# Side-chain swaps in a minibinder against a Cupin 2 conserved barrel domain-containing protein

The target was a Cupin 2 conserved barrel domain-containing protein from Physalacriaceae.

Target sequence: MAAELPEMITIGKGVTVTFLKDNKYETRISASGVPGDEELSLPLHWHEKHDEYVLVVEGKLQMTRGTEIRVYGPEDGEQMFERGIPHSLKSVGNCVILDRTVPDDSIKQLFIRNMMAGGSMSTDFFDIMHNCYYGDVIPSLPGGIHWLEKAFLTLFGYYIAPLLGYQRKIKTL

Starting binder sequence: PFSIIEAFLYFFFGDDYKSLDFDDEDAFDQMADLARKRAGGDEADAIYYYNLLYWLYLFYFRLK

Modelled complex:
């Protein structure tokens, strides 16, 4: 059962995630910026149980944080998304970032690997909701009412998705 | 009958949701336009509305 999970996975054309060992940061995410390649694009969401830190080490990353939208580069240093704070990320051309969470419990790694379990980024609504539920990734909805957003995720990701036969392919690292 | 997806679209976008056809090749452009219109030019709010349309888009194709 000691599955050799790859240290680097391609999550889109020109977009890779590397799971780091013995490092302050848990993941490195790279977007090539090549015309025709995909952008790094993480939809608006928040975390209930984790604070997230993102450091741009190369290129540019557009971050939405709460109601603020701004492009960040290496000169801006490490940015924090406190638990409860909605955020989204979108690369602007070439981009390399480092990401870490507190607590460092590998939940983000599990989430990313399960989203890619079918060989490409999941586009199945229930699969995504199921993975988001266990990944502590709560989608933001108009109005920004956290308990409604959590209820939405819980209904589709925790109750309905398993009833329809969805389960995580990878439950532990 | 009014589908659950149409109910959500109507609740959040009013009759403007009728400009959106998830089956069109330019559905994502339509979603961006609708979100921006609903947000009244507020760029941050537009992100919230687009996020909702994206989840409804995925839900629509899962059911189809």
């Amino acid at each position: 059962m000691a599955a050799e999970l790859p240290e680097m996975i391609t999550i889109g054309k020109g977009v890779t995630v590397t799971f780091l060992k013995d490092n302050k940061y848990e993941t490195r995410i790279s977007a090539s910026g090549v015309p025709g390649d995909e952008e790094l694009s993480l939809p608006l969401h928040w975390h209930e149980k984790h604070d997230e830190y993102v450091l741009v080490v190369e290129g540019k990353l557009q971050m939405t944080r709460g109601t603020e939208i701004r492009v960040y580069g290496p000169e801006d240093g490490e940015q924090m998304f406190e638990r409860g704070i909605p955020h989204s990320l979108k690369s602007v051309g070439n981009c390399v970032i480092l990401d870490r969470t507190v607590p460092d419990d590998s939940i983000k790694q599990l989430f990313i690997r399960n989203m890619m379990a079918g060989g490409s980024m999941s586009t199945d609504f229930f699969d995504i909701m199921h993975n988001c539920y266990y990944g502590d990734v709560i989608p933001s909805l108009p109005g920004g009412i956290h308990w409604l957003e959590k209820a939405f995720l819980t209904l589709f990701g925790y109750y309905i998705a398993p009833l329809l036969g969805y389960q995580r392919k990878i439950k532990t690292l | 009958p009014f589908s659950i997806i149409e109910a959500f679209l109507y609740f959040f976008f009013g009759d403007d949701y009728k400009s959106l056809d998830f089956d069109d090749e330019d559905a994502f452009d339509q979603m961006a336009d609708l979100a921006r219109k609903r947000a009244g030019g507020d760029e941050a709010d537009a992100i919230y509305y687009y996020n909702l349309l994206y989840w409804l888009y995925l839900f629509y194709f899962r059911l189809k």

All structures and binding effects were computed rather than measured, and may be mistaken.

## 1. W55Y

With W55Y in place, the binder was predicted to outbind the starting design by a wide margin. On binder helix 4, W55 had rested against the target's I128, M129 and P139. Tyrosine kept M129 and P139 but gave up I128, so the gain did not come with any added contact. The smaller aromatic ring may simply have fitted this nonpolar patch more comfortably. This mutant became the current lead.

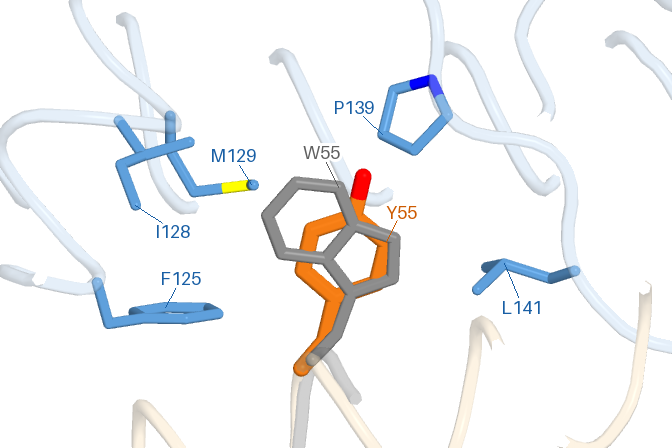
W55Y beside target I128, M129 and P139, with the old side chain in gray, the new one in orange and target residues in blue. In every panel, a dashed line is a polar contact in that particular model; a bond that most other predictions lack is treated as absent in the text.

## 2. F12A, Y48Q and R62A

For the F12A, Y48Q and R62A mutant, binding was expected to be far weaker than the current lead's. On binder helix 1, alanine at position 12 no longer reached target P142. On helix 4, Y48 had spanned target L44, S140, L141 and P142, whereas glutamine met only P142. Alanine at position 62 still touched target F126 but lacked arginine's salt bridge to D124 and hydrogen bond to Y166.

A new contact between binder F59 and target F156 evidently did not compensate. Each swap removed something, so none could be blamed alone, and all were set aside.

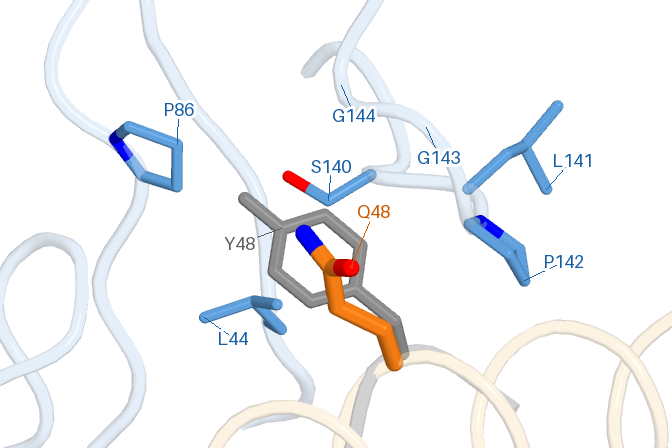
Y48Q among target L44, S140, L141 and P142.

## 3. I47Q

Taken on its own, I47Q was predicted to favor binding relative to the current lead. Isoleucine on binder helix 4 had lain against target L44, T64 and I69. Glutamine left I69 but stayed against L44 and T64, and formed hydrogen bonds to T64 and S88. Its amide probably suited these hydroxyl-bearing residues better than a hydrocarbon did. Elsewhere, binder A44, Y48 and Y55 picked up target I69, G144 and F125, respectively. The swap joined W55Y in the current lead.

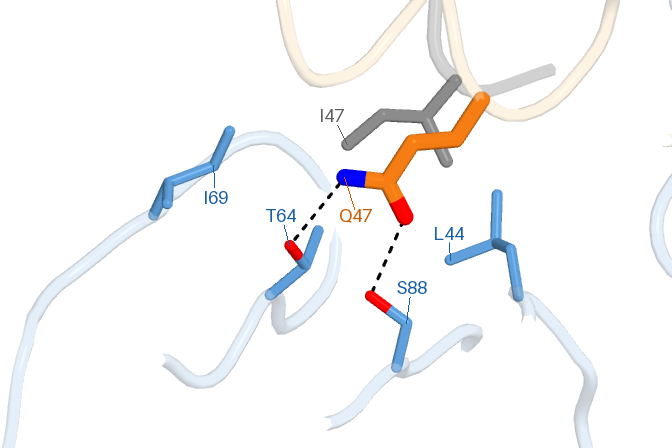
I47Q with target L44, T64, I69 and S88.

## 4. F59N

With F59N installed, the binder was predicted to be far inferior to the current lead. The phenyl ring on binder helix 4 had leaned on F125 and F126 in a target helix, while asparagine touched only F125. Binder R62 also lost its salt bridge to target D124, and binder A44 parted from target I69. A short polar amide was probably a poor partner for this aromatic surface, and the swap was dropped.

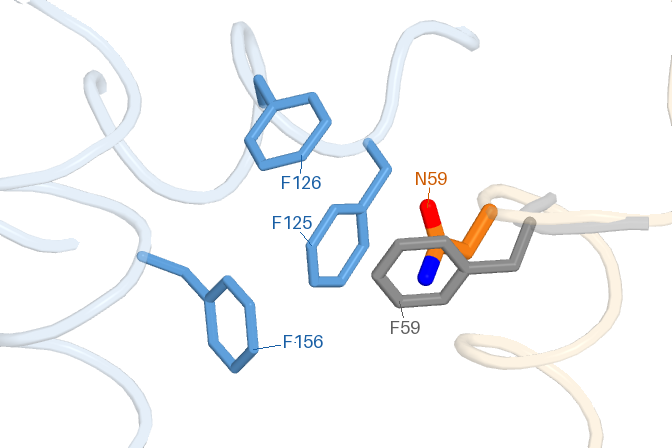
F59N near target F125, F126 and F156.

## 5. S3P, F8I and A44V

The S3P, F8I and A44V form of the binder was modelled as gripping the target more tightly than the current lead. Positions 3 and 8, on binder helix 1, made no lasting contact with the target before or after. On helix 4, valine kept alanine's contacts with target T67 and I69 and extended to T64, while binder Y55 lost target F125.

Better filling by valine was a plausible cause, but indirect effects of the helix 1 swaps could not be excluded. All three were carried into the current lead.

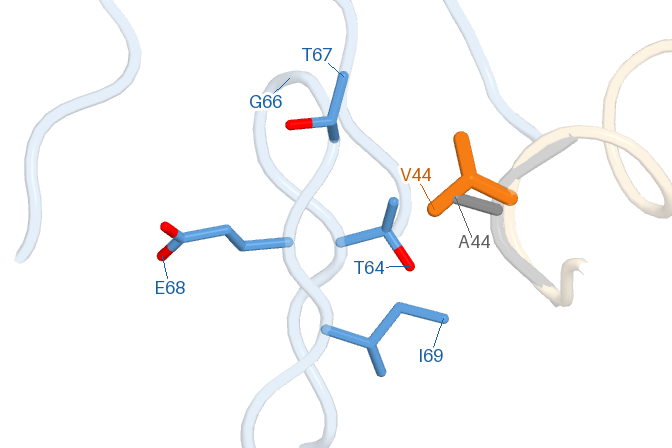
A44V beside target T64, T67 and I69.

## 6. Y55S

With Y55S in place, the binder was predicted to fall far short of the current lead, in which Y55 lay against target M129, P139 and L141. The mutant could not be placed reliably on the target, so its contacts were unknown. Serine retains a hydroxyl but has no ring, which suggested that tyrosine's value lay largely in covering the nonpolar patch. Y55 was kept.

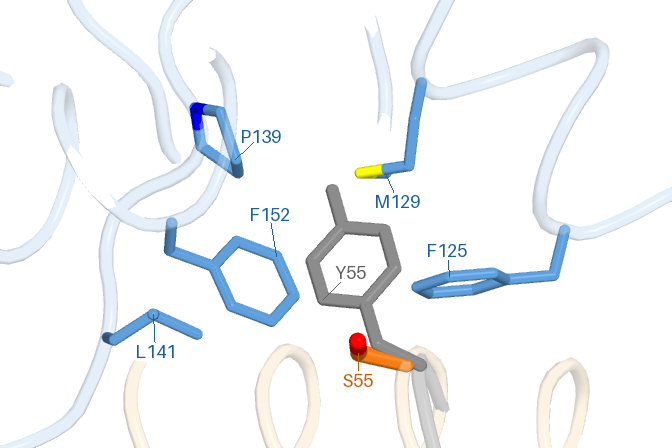
Y55S, laid onto the earlier design's pose, with target M129, P139 and L141.

## 7. N51D

For the N51D mutant, expected binding was much weaker than the current lead's. From the middle of binder helix 4, N51 had hydrogen-bonded to the backbone of target L44 and S140. Aspartate kept the L44 bond and touched target P43, but lost S140. Binder Y48 and Y55 also lost target G144 and L141, respectively.

Asparagine's side chain can both donate and accept hydrogen bonds, whereas charged aspartate can only accept them. The missing donor and the cost of burying a charge were the likely penalties. N51 stayed.

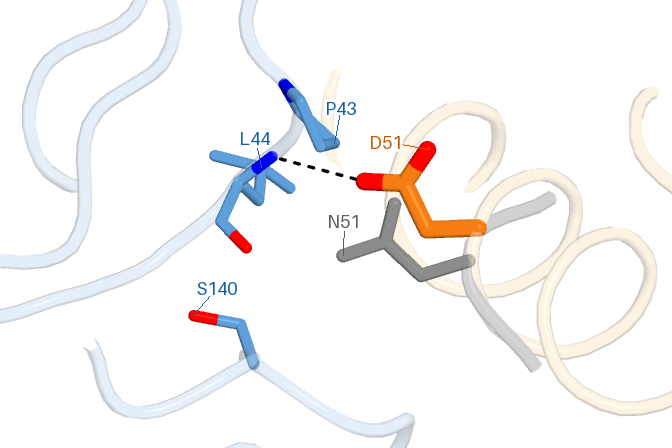
N51D with target P43, L44 and S140.

## 8. F12Y, Y48R and F61Q

Taken together, F12Y, Y48R and F61Q were computed to be binding-neutral against the current lead. Binder Y12 met target P142 as phenylalanine had, and position 61 on helix 4 had no stable target partner in either form. Binder R48 preserved tyrosine's contacts with target L44, S140, L141, P142 and G144 and added a hydrogen bond to S140. Binder Y55 gained target F125 and F152. These additions brought no evident net benefit, and the swaps were not adopted.

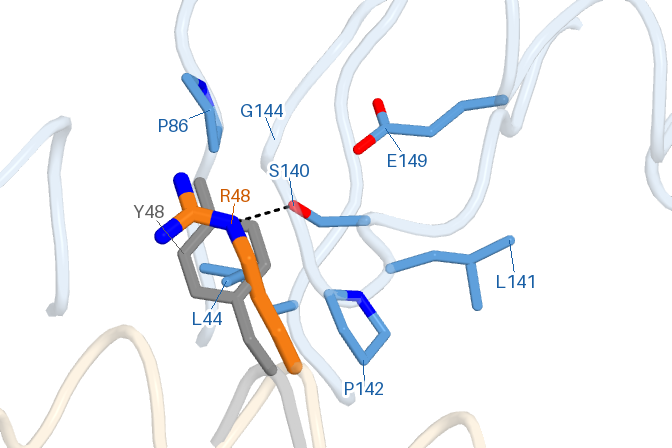
Y48R among target L44, S140, L141, P142 and G144.

## 9. V44T, L52W and L58T

With V44T, L52W and L58T installed, the binder was predicted to be about equivalent to the current lead. All three lay on helix 4. Binder T44 hydrogen-bonded to the backbone of target T67 but lost valine's contacts with T64 and I69. Binder W52 kept target P142 and added F152, while binder T58 kept target T123 and F125 and added I128. Binder Y55 regained target F125. Gains and losses may have cancelled, or each may have been small. The current lead was unchanged.

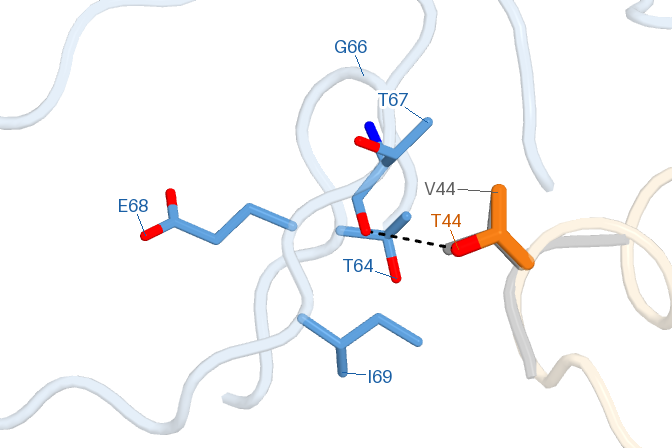
V44T near target T64, T67 and I69.

## 10. Y48R

The Y48R form of the binder was expected to hold the target about as tightly as the current lead. Arginine again covered target L44, S140, L141, P142 and G144, this time without the S140 hydrogen bond, and binder Y55 again reached target F125 and F152. A long chain ending in a flat guanidinium group could apparently stand in for tyrosine, suggesting that reach mattered more here than an aromatic ring. Y48 was retained.

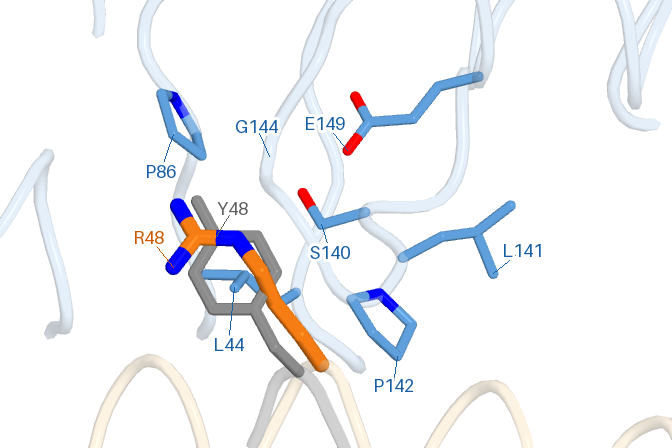
Y48R beside target L44 and loop residues S140, L141, P142 and G144.

## 11. F59M

With F59M in place, the binder roughly matched the current lead in predicted binding. Methionine stayed against target F125 and exchanged F126 for F156, while binder Y55 gained target F125. Asparagine had also lost F126 yet fared far worse, so the position seemed to need a sizeable hydrophobic side chain more than that particular contact. The swap was not carried forward.

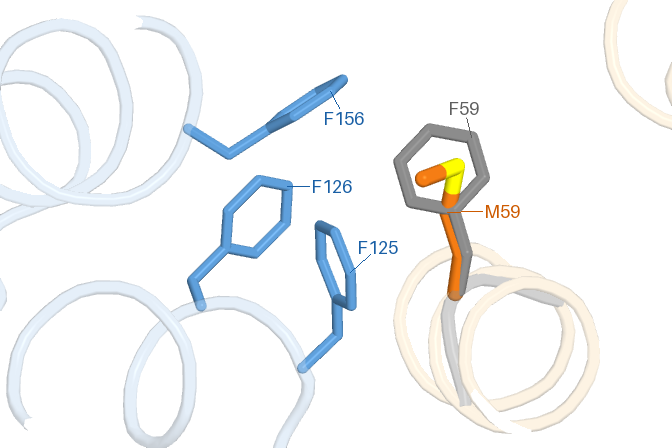
F59M with target F125, F126 and F156.

## 12. F12Y

For the F12Y mutant, binding was expected to be on par with the current lead's. Either ring reached from binder helix 1 to target P142, and the added hydroxyl found no target partner. Aromatic faces commonly sit well against proline, which may explain why the two were interchangeable. F12 remained.

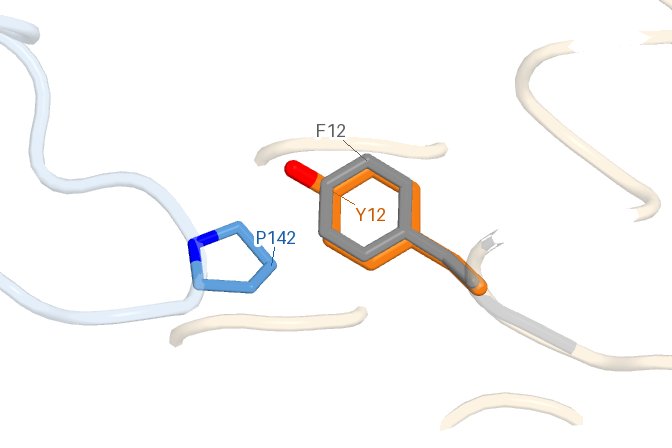
F12Y next to target P142.

## 13. L58S

On its own, L58S left predicted binding about level with the current lead's. Binder L58 had touched target T123 and F125, whereas serine kept only F125, which binder Y55 now also reached. Tolerance of so small and polar a replacement implied that leucine's bulk contributed little. The swap was not adopted.

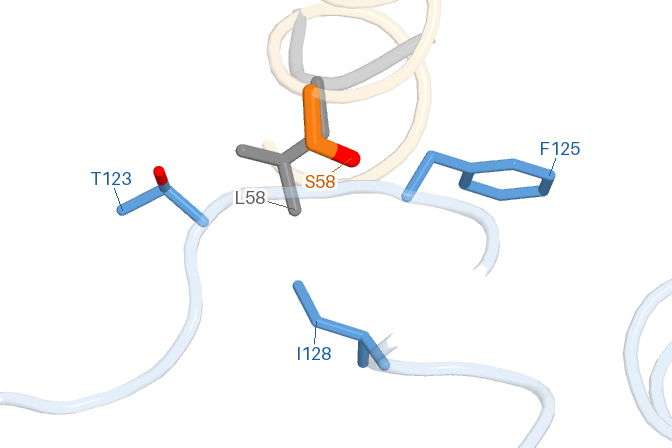
L58S near target T123, F125 and I128.

## 14. L58T

With L58T installed, the binder was modelled as comparable to the current lead. Threonine preserved leucine's contacts with target T123 and F125 and added I128, and binder Y55 again met target F125. Since neither losing a contact with serine nor gaining one with threonine shifted the outcome, position 58 looked permissive. L58 was left in place.

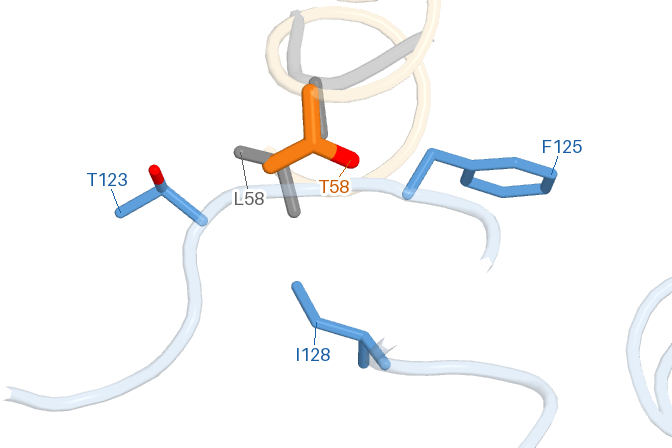
L58T beside target T123, F125 and I128.

## 15. V44L, Q47S and Y48N

The V44L, Q47S and Y48N form was predicted to grip the target far less tightly than the current lead. Leucine at binder position 44 kept target T67 but traded T64 and I69 for the target's own L44. Binder S47 touched only target L44, forfeiting glutamine's hydrogen bonds to T64 and S88. Binder N48 held target S140, L141 and P142 but lost L44 and G144.

Although binder Y55 gained target F125, the shorter side chains at 47 and 48 probably left too much uncovered. The individual effects could not be separated, and the mutant was discarded.

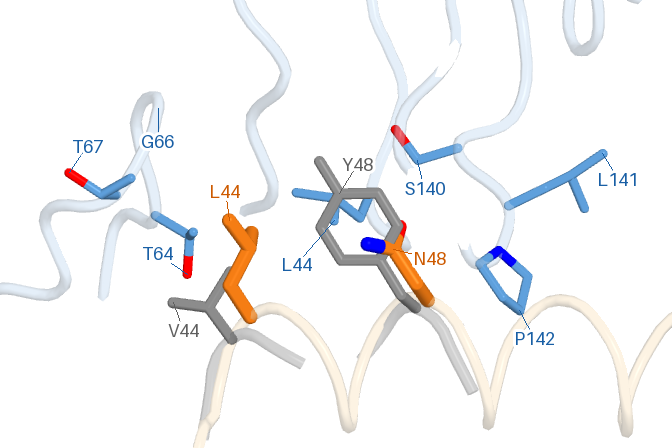
Y48N and V44L with target L44, T64, T67, S140, L141 and P142.

## 16. Y48I, L52M and F59Y

With Y48I, L52M and F59Y in place, the binder was predicted to underperform the current lead. Binder I48 kept target L44, L141 and P142 but lost S140 and G144. Binder M52 still met target P142, and binder Y59 still met target F125 and F126. Nearby, binder V44 lost target T64, and binder Q47 lost target L44.

Reduced reach at position 48 fitted the earlier mutants, although a hydroxyl among the target's phenylalanines might also have been costly. None of these swaps was tested alone, and none was kept.

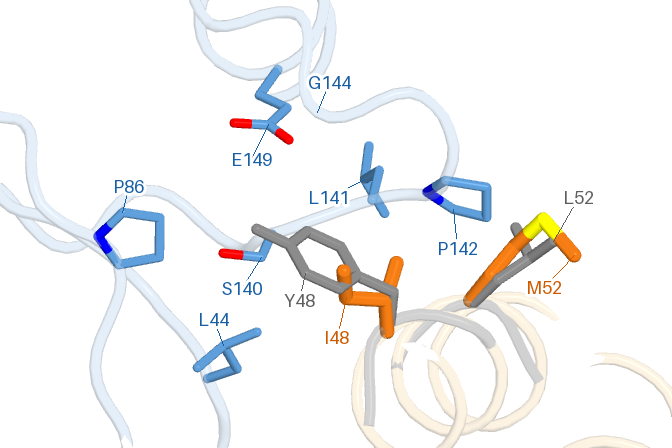
Y48I and L52M among target L44, S140, L141, P142 and G144.

## The final design and the target's preferences

The highest-ranked design was mutant 5, carrying S3P, F8I, A44V, I47Q and W55Y. It was predicted to bind far better than the starting design, and its interface was modelled with confidence.

Final binder sequence: PFPIIEAILYFFFGDDYKSLDFDDEDAFDQMADLARKRAGGDEVDAQYYYNLLYYLYLFYFRLK

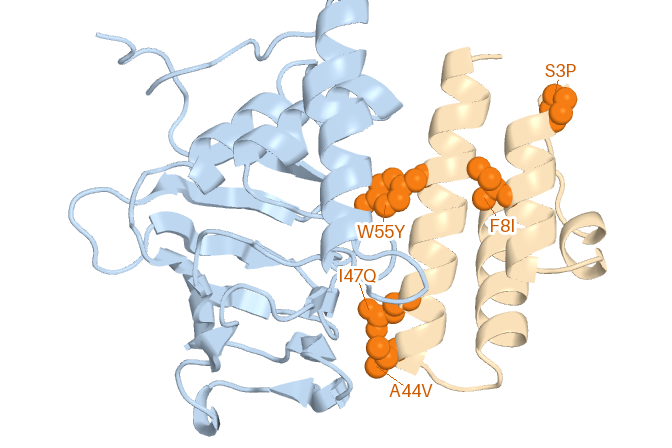
The whole final complex, with the target in pale blue, the binder in pale orange and side chains that differ from the start as orange spheres.

The predictions favored an interface carried by binder helix 4, with the clearest preferences at positions 47, 51, 55 and 59. The first two called for neutral amides: glutamine at 47 to hydrogen-bond with target T64 and S88, and asparagine at 51 to bridge the target backbone at L44 and S140. Position 55 did best with tyrosine against target M129 and P139, and position 59 with phenylalanine or methionine beside target F125.

Evidence drawn mostly from combined swaps supported valine at binder position 44, tyrosine or arginine at 48, an aromatic ring at 12, and arginine at 62 opposite target D124. Binder position 58 accepted leucine, serine or threonine. The predictions argued against aspartate at 51, tryptophan or serine at 55, asparagine at 59 and, less certainly, shorter side chains at 47 and 48.